Q: The target is guanosine-3',5'-bis(diphosphate) 3'-pyrophosphohydrolase: MPEPVFTALKPGPPRLEETAALAGHLHAGQVDKAGQPYIGHLVRVSRHLLRLFPDATPDERHAAWLHDAVEDTATTPEDLRALGYSETVIAIVRAVTKTDAAISYAERIDLMAREAPLGALRVKLADLSDNSDPARLATLPPERAASLGARYRAAIARLTEELAARG

The starting nanobody, numbered sequentially along its chain, is: QVQLQESGGGLVQAGGSLRLSCAVSGIIFSKYLLYWYRQAPGKQRELVAIITSSDLTRYADSAKGRFTISRDNTKNTVYLQMDNLKPEDTAVYYCNAQRGKDRYWGQGTQVTVSS

Here is the predicted structure of the unmutated complex.
């Protein structure tokens, strides 16, 4: 049975496959910039996290699946807490969720580098790795692709520098 | 045009059972995630249970083992079976439907559990 672990008789924090399934449901009907189902982005981010950080923690792996849930769906941090996600997962998701503050992308990345937990930097680098994929950027008008590519490279550099400084 | 109508609340003694229903119209019900929330006096609204479009369920710790969420797509209705009720379960219970950024709330139904 592919989903016995989601029964009411198995309490406790979600298993990773449960989180992946939940993320697919939360983003159902959403598409990326190329018109493909959004779940594909989440799969690739999960893979990038493990490629970049083979020692990624369970919390970081959960957060990678959920990293856009608060930003792109009506899901709240309180919903995640009620569903059994740790405060560490929630803190990572909050840290990578765009606010409506009037600051530039570069300023937001710098704020994340200075203040966010380690797992948030790791998840954001995995996210940026998918966003900066040349094949994905090639689906955009050339000027837009160049602008986003430069933005993502700068963000990757800033966050990589911070991770090295922390340790 | 979207309407969620809860029913089945009321007064029940501790240890008893209630079944809440929420009839939904104005959406393609089978595509939505369905939730039950509750709000006790003086407290913030909290999630009780979720059921997805593929019948995946998850429960808040306070509800585990006592409450069961289910859905009937032919009746556009989501249910919450509440067993072994406690005074702490006294609250207004709300159903909620979500797809992406769209979220719709019912008016709520009062559940009062006496000792």
């Amino acid at each position: 049975m592919p989903e016995p672990v989601f029964t009411a008789l198995k309490p406790g924090p979600p298993r990773l496959e449960e989180t992946a399934a939940l993320a697919g449901h939360l983003h159902a009907g959403q598409v990326d910039k190329a018109g493909q189902p959004y779940i594909g982005h989440l799969v690739r981010v999960s893979r990038h996290l493990l490629r970049l950080f083979p020692d990624a923690t369970p919390d970081e792996r959960h957060a990678a699946w959920l990293h856009d849930a608060v930003e792109d769906t009506a899901t709240t941090p309180e919903d995640l807490r009620a569903l059994g996600y740790s405060e560490t997962v929630i803190a990572i998701v909050r840290a990578v969720t765009k606010t409506d503050a009037a600051i530039s992308y570069a300023e937001r990345i710098d704020l994340m580098a200075r203040e966010a937990p380690l797992g948030a930097l790791r998840v954001k680098l995995a996210d940026l790795s998918d966003n900066s994929d040349p094949a994905r950027l090639a689906t955009l008008p050339p000027e837009r692709a160049a602008s986003l590519g430069a933005r993502y490279r700068a963000a990757i550099a800033r966050l990589t520098e911070e991770l090295a400084a922390r340790g | 045009q979207v309407q969620l109508q809860e029913s089945g609340g009321g007064l029940v003694q501790a240890g008893g059972s209630l079944r809440l229903s929420c009839a939904v119209s104005g959406i393609i019900f089978s595509k939505y995630l369905l939730y039950w929330y509750r709000q006790a006096p003086g407290k913030q609204r909290e999630l009780v249970a979720i059921i997805t479009s593929s019948d995946l369920t998850r429960y808040a710790d306070s509800a585990k083992g006592r409450f069961t969420i289910s859905r009937d797509n032919t009746k556009n209705t989501v249910y919450l079976q509440m067993d072994n009720l406690k005074p702490e379960d006294t609250a207004v219970y709300y159903c909620n439907a979500q797809r992406g950024k769209d979220r719709y709330w019912g008016q709520g139904t009062q559940v009062t559990v006496s000792s």

A: Every structure and binding outcome here is a computational prediction, not a measurement.

Q: What does S54D, in the binder's CDR2, do?

A: Predicted affinity rises. Like the serine, D54 hydrogen-bonds to target H25, but it also packs against it. A carboxylate may suit this histidine better, especially if the ring is partly protonated. Elsewhere, binder R103 gains a hydrogen bond to the backbone of target A74, while binder K64 leaves target P11. This mutant becomes the parent sequence.

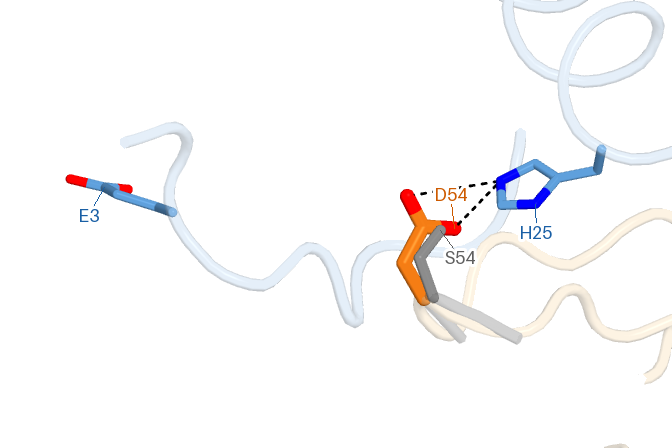
S54D near target E3 and H25, with the old side chain gray, the new one orange and target residues blue. Throughout, dashed lines are the polar contacts of just the one model drawn; the text follows the consensus of the predictions, so the two can differ.

Q: How about T57I in CDR2 with R103G in CDR3?

A: Predicted binding is far weaker, and the mutant cannot be placed reliably on the target. In the parent sequence, T57 only grazes target A8, whereas R103 forms a salt bridge with target D79 and both packs against and hydrogen-bonds to A74. Losing the arginine is the likelier cause, though this pair does not isolate it.

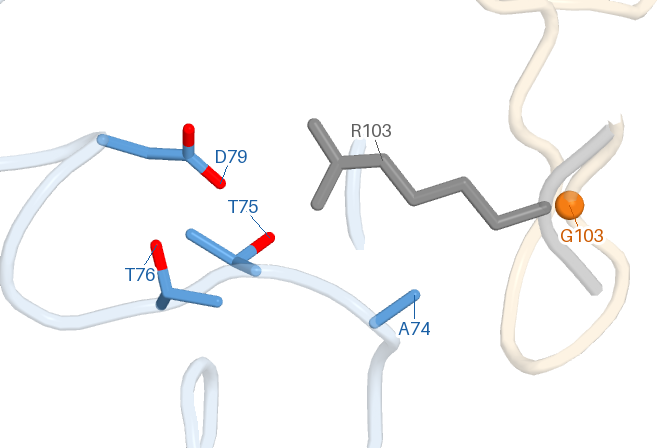
R103G laid onto the parent's pose, beside target A74, T75, T76 and D79.

Q: And R103Q by itself?

A: It comes out far behind in the prediction, again without a dependable pose. Glutamine can hydrogen-bond but has no charge, which suggests that target D79 needs a positive partner on the binder.

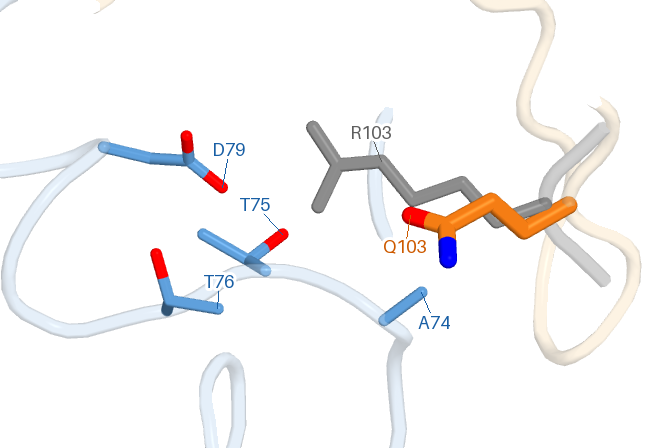
R103Q superimposed on the parent's pose, with target A74, T75, T76 and D79.

Q: What happens with Q98R, also in CDR3?

A: Predicted affinity falls sharply. Binder Q98 packs against target A74 and hydrogen-bonds to T75. Arginine keeps the packing, trading the T75 bond for one to the A74 backbone and a salt bridge with target D79. Meanwhile, binder L47 loses target A82, and binder S53 its bond to target H25. Since binder R103 already engages A74 and D79, two arginines may crowd and repel each other here.

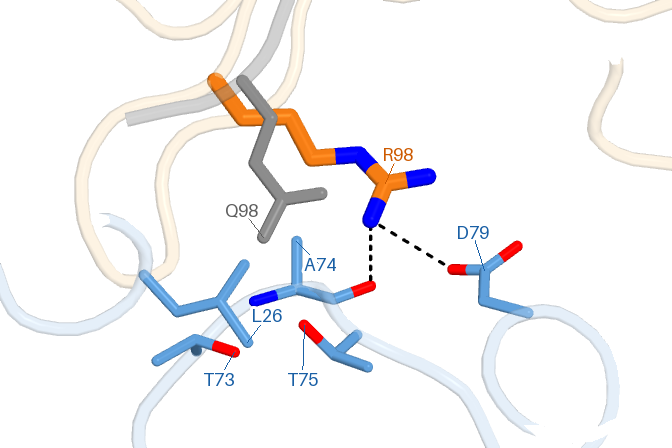
Q98R among target L26, T73, A74, T75 and D79.

Q: Suppose S53N in CDR2 is combined with Q98M?

A: That mutant is predicted to bind more weakly. N53 preserves the serine's hydrogen bond to target H25. M98 still lies against target A74 but gives up the bond to T75, a plausible cost, although either change could contribute.

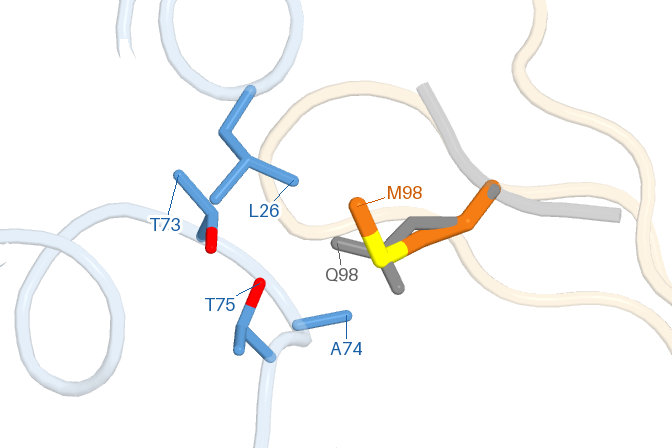
Q98M beside target L26, T73, A74 and T75.

Q: What about D55S in CDR2?

A: Predicted binding is about the same, so the parent sequence stays. Neither side chain makes a lasting contact with the target. Binder I50 loses its packing against target L83, and binder S53 its bond to target H25, apparently at little cost.

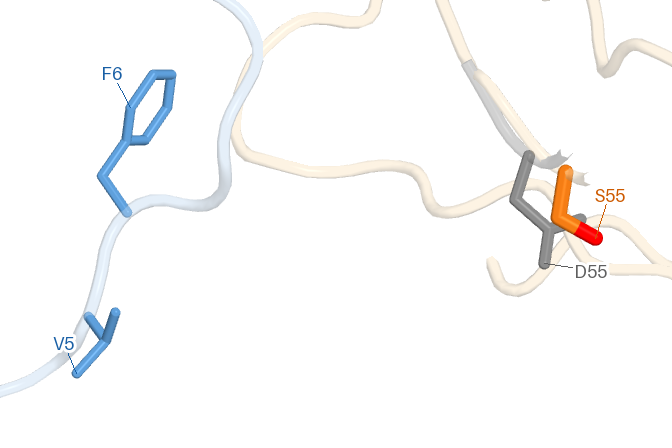
D55S with target V5 and F6.

Q: How does S53T with Q98R fare?

A: The pair is expected to hurt a great deal. T53 only brushes target H25, where serine makes a hydrogen bond. R98 again exchanges the bond to target T75 for the A74 backbone and D79, and now binder R103 loses its own salt bridge to D79. That fits the idea of two arginines competing for one carboxylate.

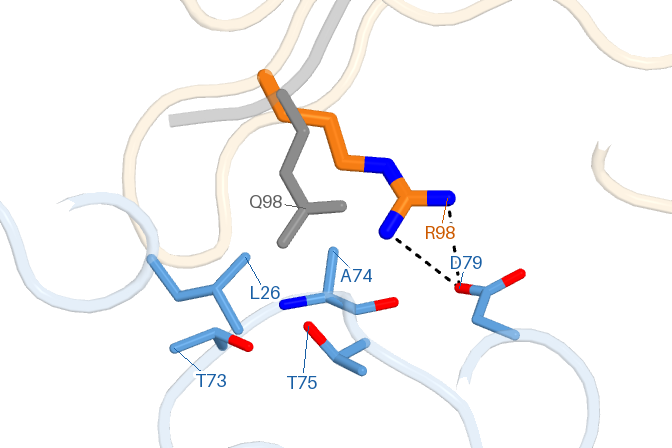
Q98R with target A74, T75, D79 and their neighbors.

Q: And L33N, in CDR1, together with Q98R?

A: Predicted affinity drops steeply, and no trustworthy pose emerges. In the parent sequence, L33 rests against target H25, and a polar asparagine may replace that greasy surface poorly. But Q98R is very costly alone, so the share due to L33N is unclear.

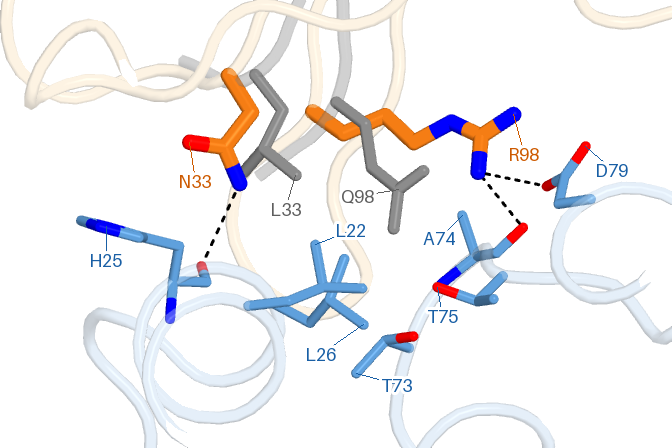
Q98R and L33N near target L22, H25, L26, A74, T75 and D79.

Q: What comes of S53L plus Q98M?

A: It comes out behind in the prediction. L53 packs against target H25 instead of hydrogen-bonding to it, and M98 keeps target A74 but loses the bond to T75. Binder L33 adds contact with target L26, yet the extra packing does not seem to repay the lost polar contacts.

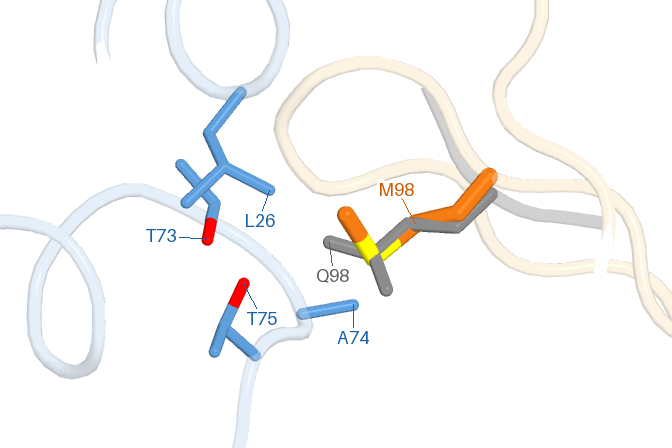
Q98M shown with target L26, T73, A74 and T75.

Q: What does L33Y do alone?

A: The mutant is predicted to bind much more weakly, with no clear placement on the target. Leucine fits against target H25, and tyrosine's larger, rigid ring may not fit the same space, though there are no new contacts to confirm this.

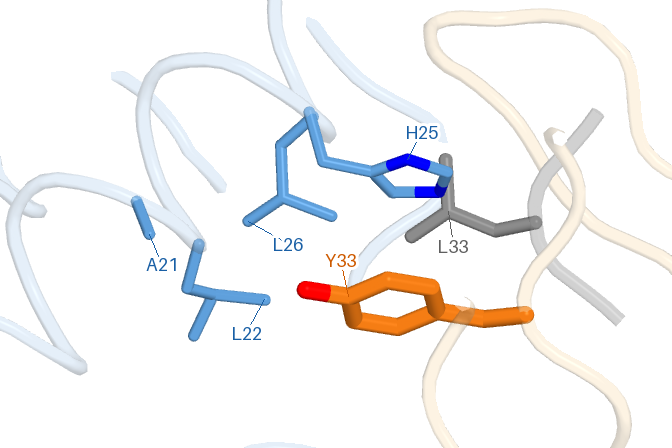
L33Y beside target A21, L22, H25 and L26.

Q: How about K31D and L33N, both in CDR1?

A: Predicted binding is much weaker, and the pose is uncertain. Binder K31 has no stable target contact to lose, so suspicion falls on disturbing the contact between binder L33 and target H25. The charge reversal at position 31 could still matter.

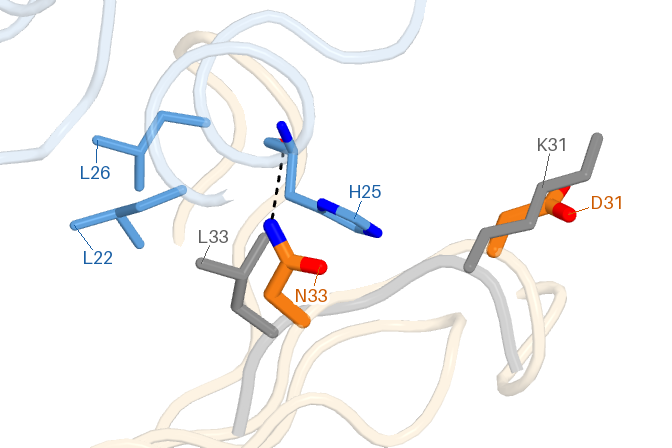
L33N and K31D with target L22, H25 and L26.

Q: What is the effect of L56Q in CDR2?

A: Predicted affinity is essentially unchanged, and the change is not kept. Leucine only skims target V5, E18 and A21, and glutamine holds no steady contact, so this position seems peripheral. As with D55S, binder I50 and S53 lose their respective contacts with target L83 and H25.

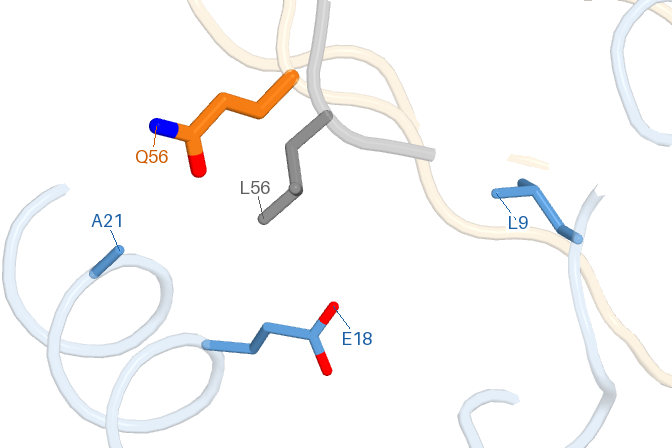
L56Q near target L9, E18 and A21.

Q: And Q98L?

A: It is expected to hurt. Leucine retains the packing against target A74 but cannot hydrogen-bond to T75. Binder Y59 and K64 pick up contacts with target L9 and P11, respectively, without making up the difference. Together with the methionine mutants, this suggests that position 98 needs a polar interaction as well as packing.

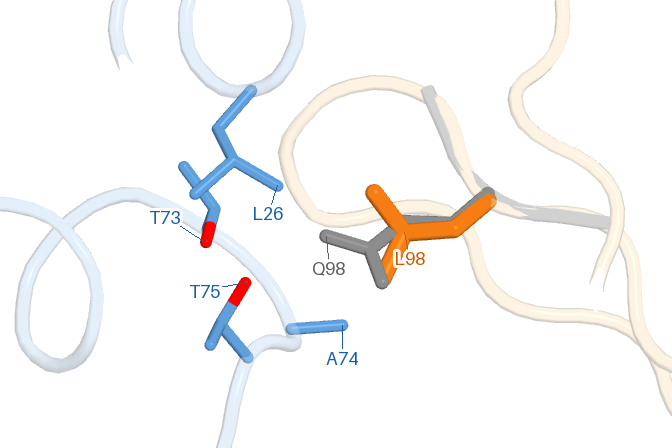
Q98L next to target L26, T73, A74 and T75.

Q: What if Q98R and R103Q are made together?

A: This mutant comes out ahead in the prediction and becomes the parent sequence, although each change alone falls far behind. R98 gives up the bond to target T75 and takes over the salt bridge to D79. Q103 lacks the old bond to the backbone of target A74, but both binder residues pack against that alanine. The likely lesson is that D79 favors a single arginine partner, so each change repairs the other's problem.

Contacts also shift farther away. Binder L47 and A60 gain packing against target D79 and A82, respectively. Binder R58 gains a hydrogen bond to target Y85, while losing its packing against P14, its salt bridge with E18 and its bond to the L83 backbone.

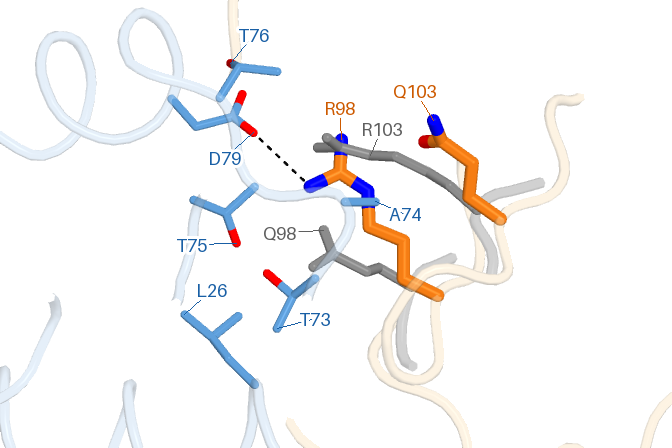
Q98R and R103Q around target A74, T75, T76 and D79.

Q: From there, what do S53T and R58F do in CDR2?

A: The mutant is predicted to bind more tightly, and both changes are carried forward. Position 53 now hardly reaches target H25 as either serine or threonine. Binder R58 hydrogen-bonds to target Y85 and the E18 backbone, whereas F58 packs against target P14, E18 and L22. Binder D61 also gains a bond to the backbone of target G12, and binder K64 to those of target K10 and G12. An aromatic ring probably suits the proline and leucine in this patch, though R58F is not separated from S53T.

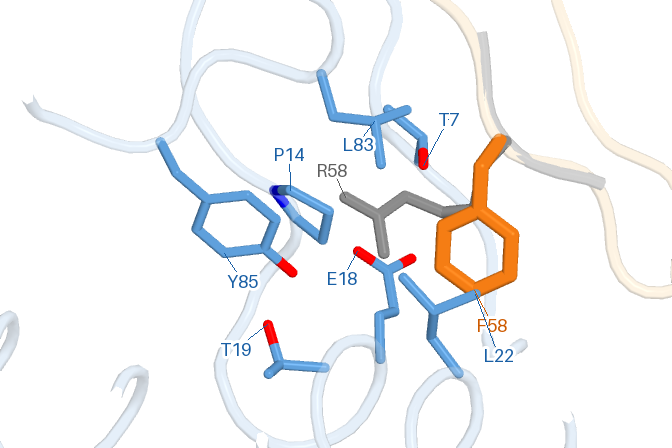
R58F among target P14, E18, L22, L83 and Y85.

Q: What about T52Q in the same loop?

A: Predicted affinity falls. Threonine packs against target H25, and glutamine keeps that packing while adding a hydrogen bond to it. The contacts do not explain the loss.

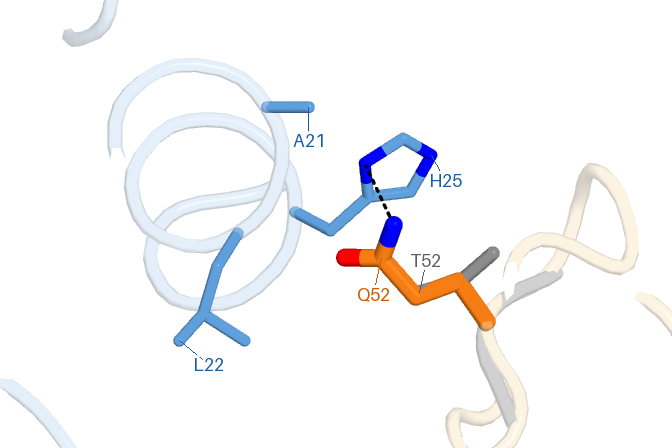
T52Q beside target A21, L22 and H25.

Q: And Y35Q in CDR1 with F58A?

A: Predicted binding is far weaker. Binder Y35 touches target L26 only lightly, and glutamine loses even that. A58 gives up the ring's packing against target P14, E18 and L22, and merely grazes L83. Uncovering that patch is probably costly, but Y35 may also support the binder's own structure.

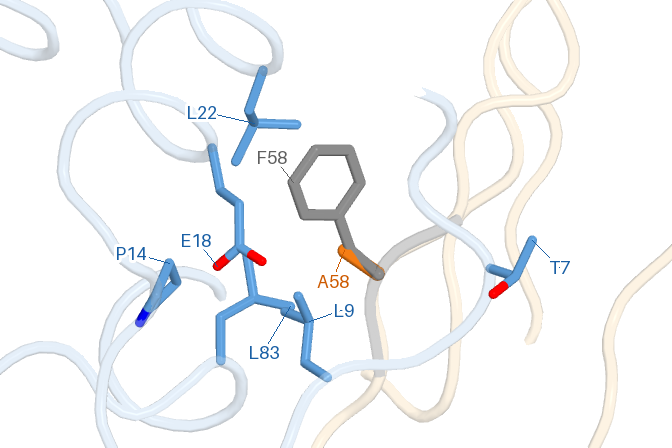
F58A with target P14, E18, L22 and L83.

Q: Which design is best overall?

A: The one carrying S53T, S54D, R58F, Q98R and R103Q. It is predicted to bind far more tightly than the start, with a confidently modelled interface. Its sequence is: QVQLQESGGGLVQAGGSLRLSCAVSGIIFSKYLLYWYRQAPGKQRELVAIITTDDLTFYADSAKGRFTISRDNTKNTVYLQMDNLKPEDTAVYYCNARRGKDQYWGQGTQVTVSS

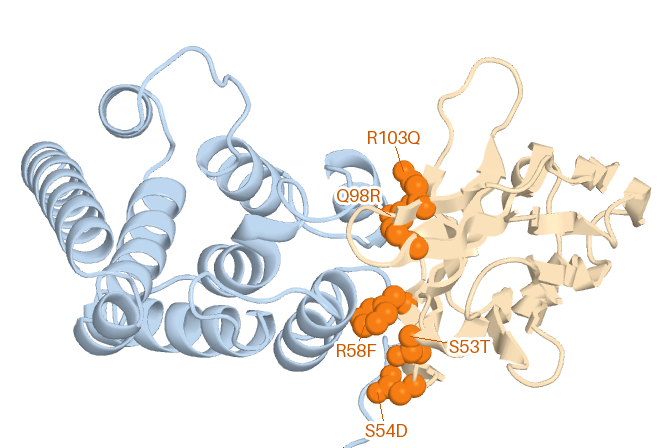
The final complex, with the target pale blue, the binder pale orange and side chains that differ from the start as orange spheres.

Q: So what does this target want from a binder?

A: The predictions favor one CDR3 arginine facing target D79, best supplied by R98 with a neutral Q103, both packed against target A74. Nearby, binder G100 and K101 hydrogen-bond to the target backbone at A74 and E71. Around target H25, they favor modestly sized packing residues, binder L33 and T52, plus a hydrogen-bonding carboxylate at 54. At 58, they appear to favor an aromatic ring covering target P14, E18 and L22.

The framework takes part too: binder Y37, L47 and A60 meet the target helix bearing D79, A82 and L83, while binder D61 and K64 hold the loop around target G12. Binder positions 55 and 56 tolerate the changes tried.

The predictions disfavor arginine at both 98 and 103 or at neither, a purely hydrophobic side chain at 98, tyrosine at 33 and glutamine at 52. Asparagine at 33 and alanine at 58 also look unfavorable, though each appears only alongside another change.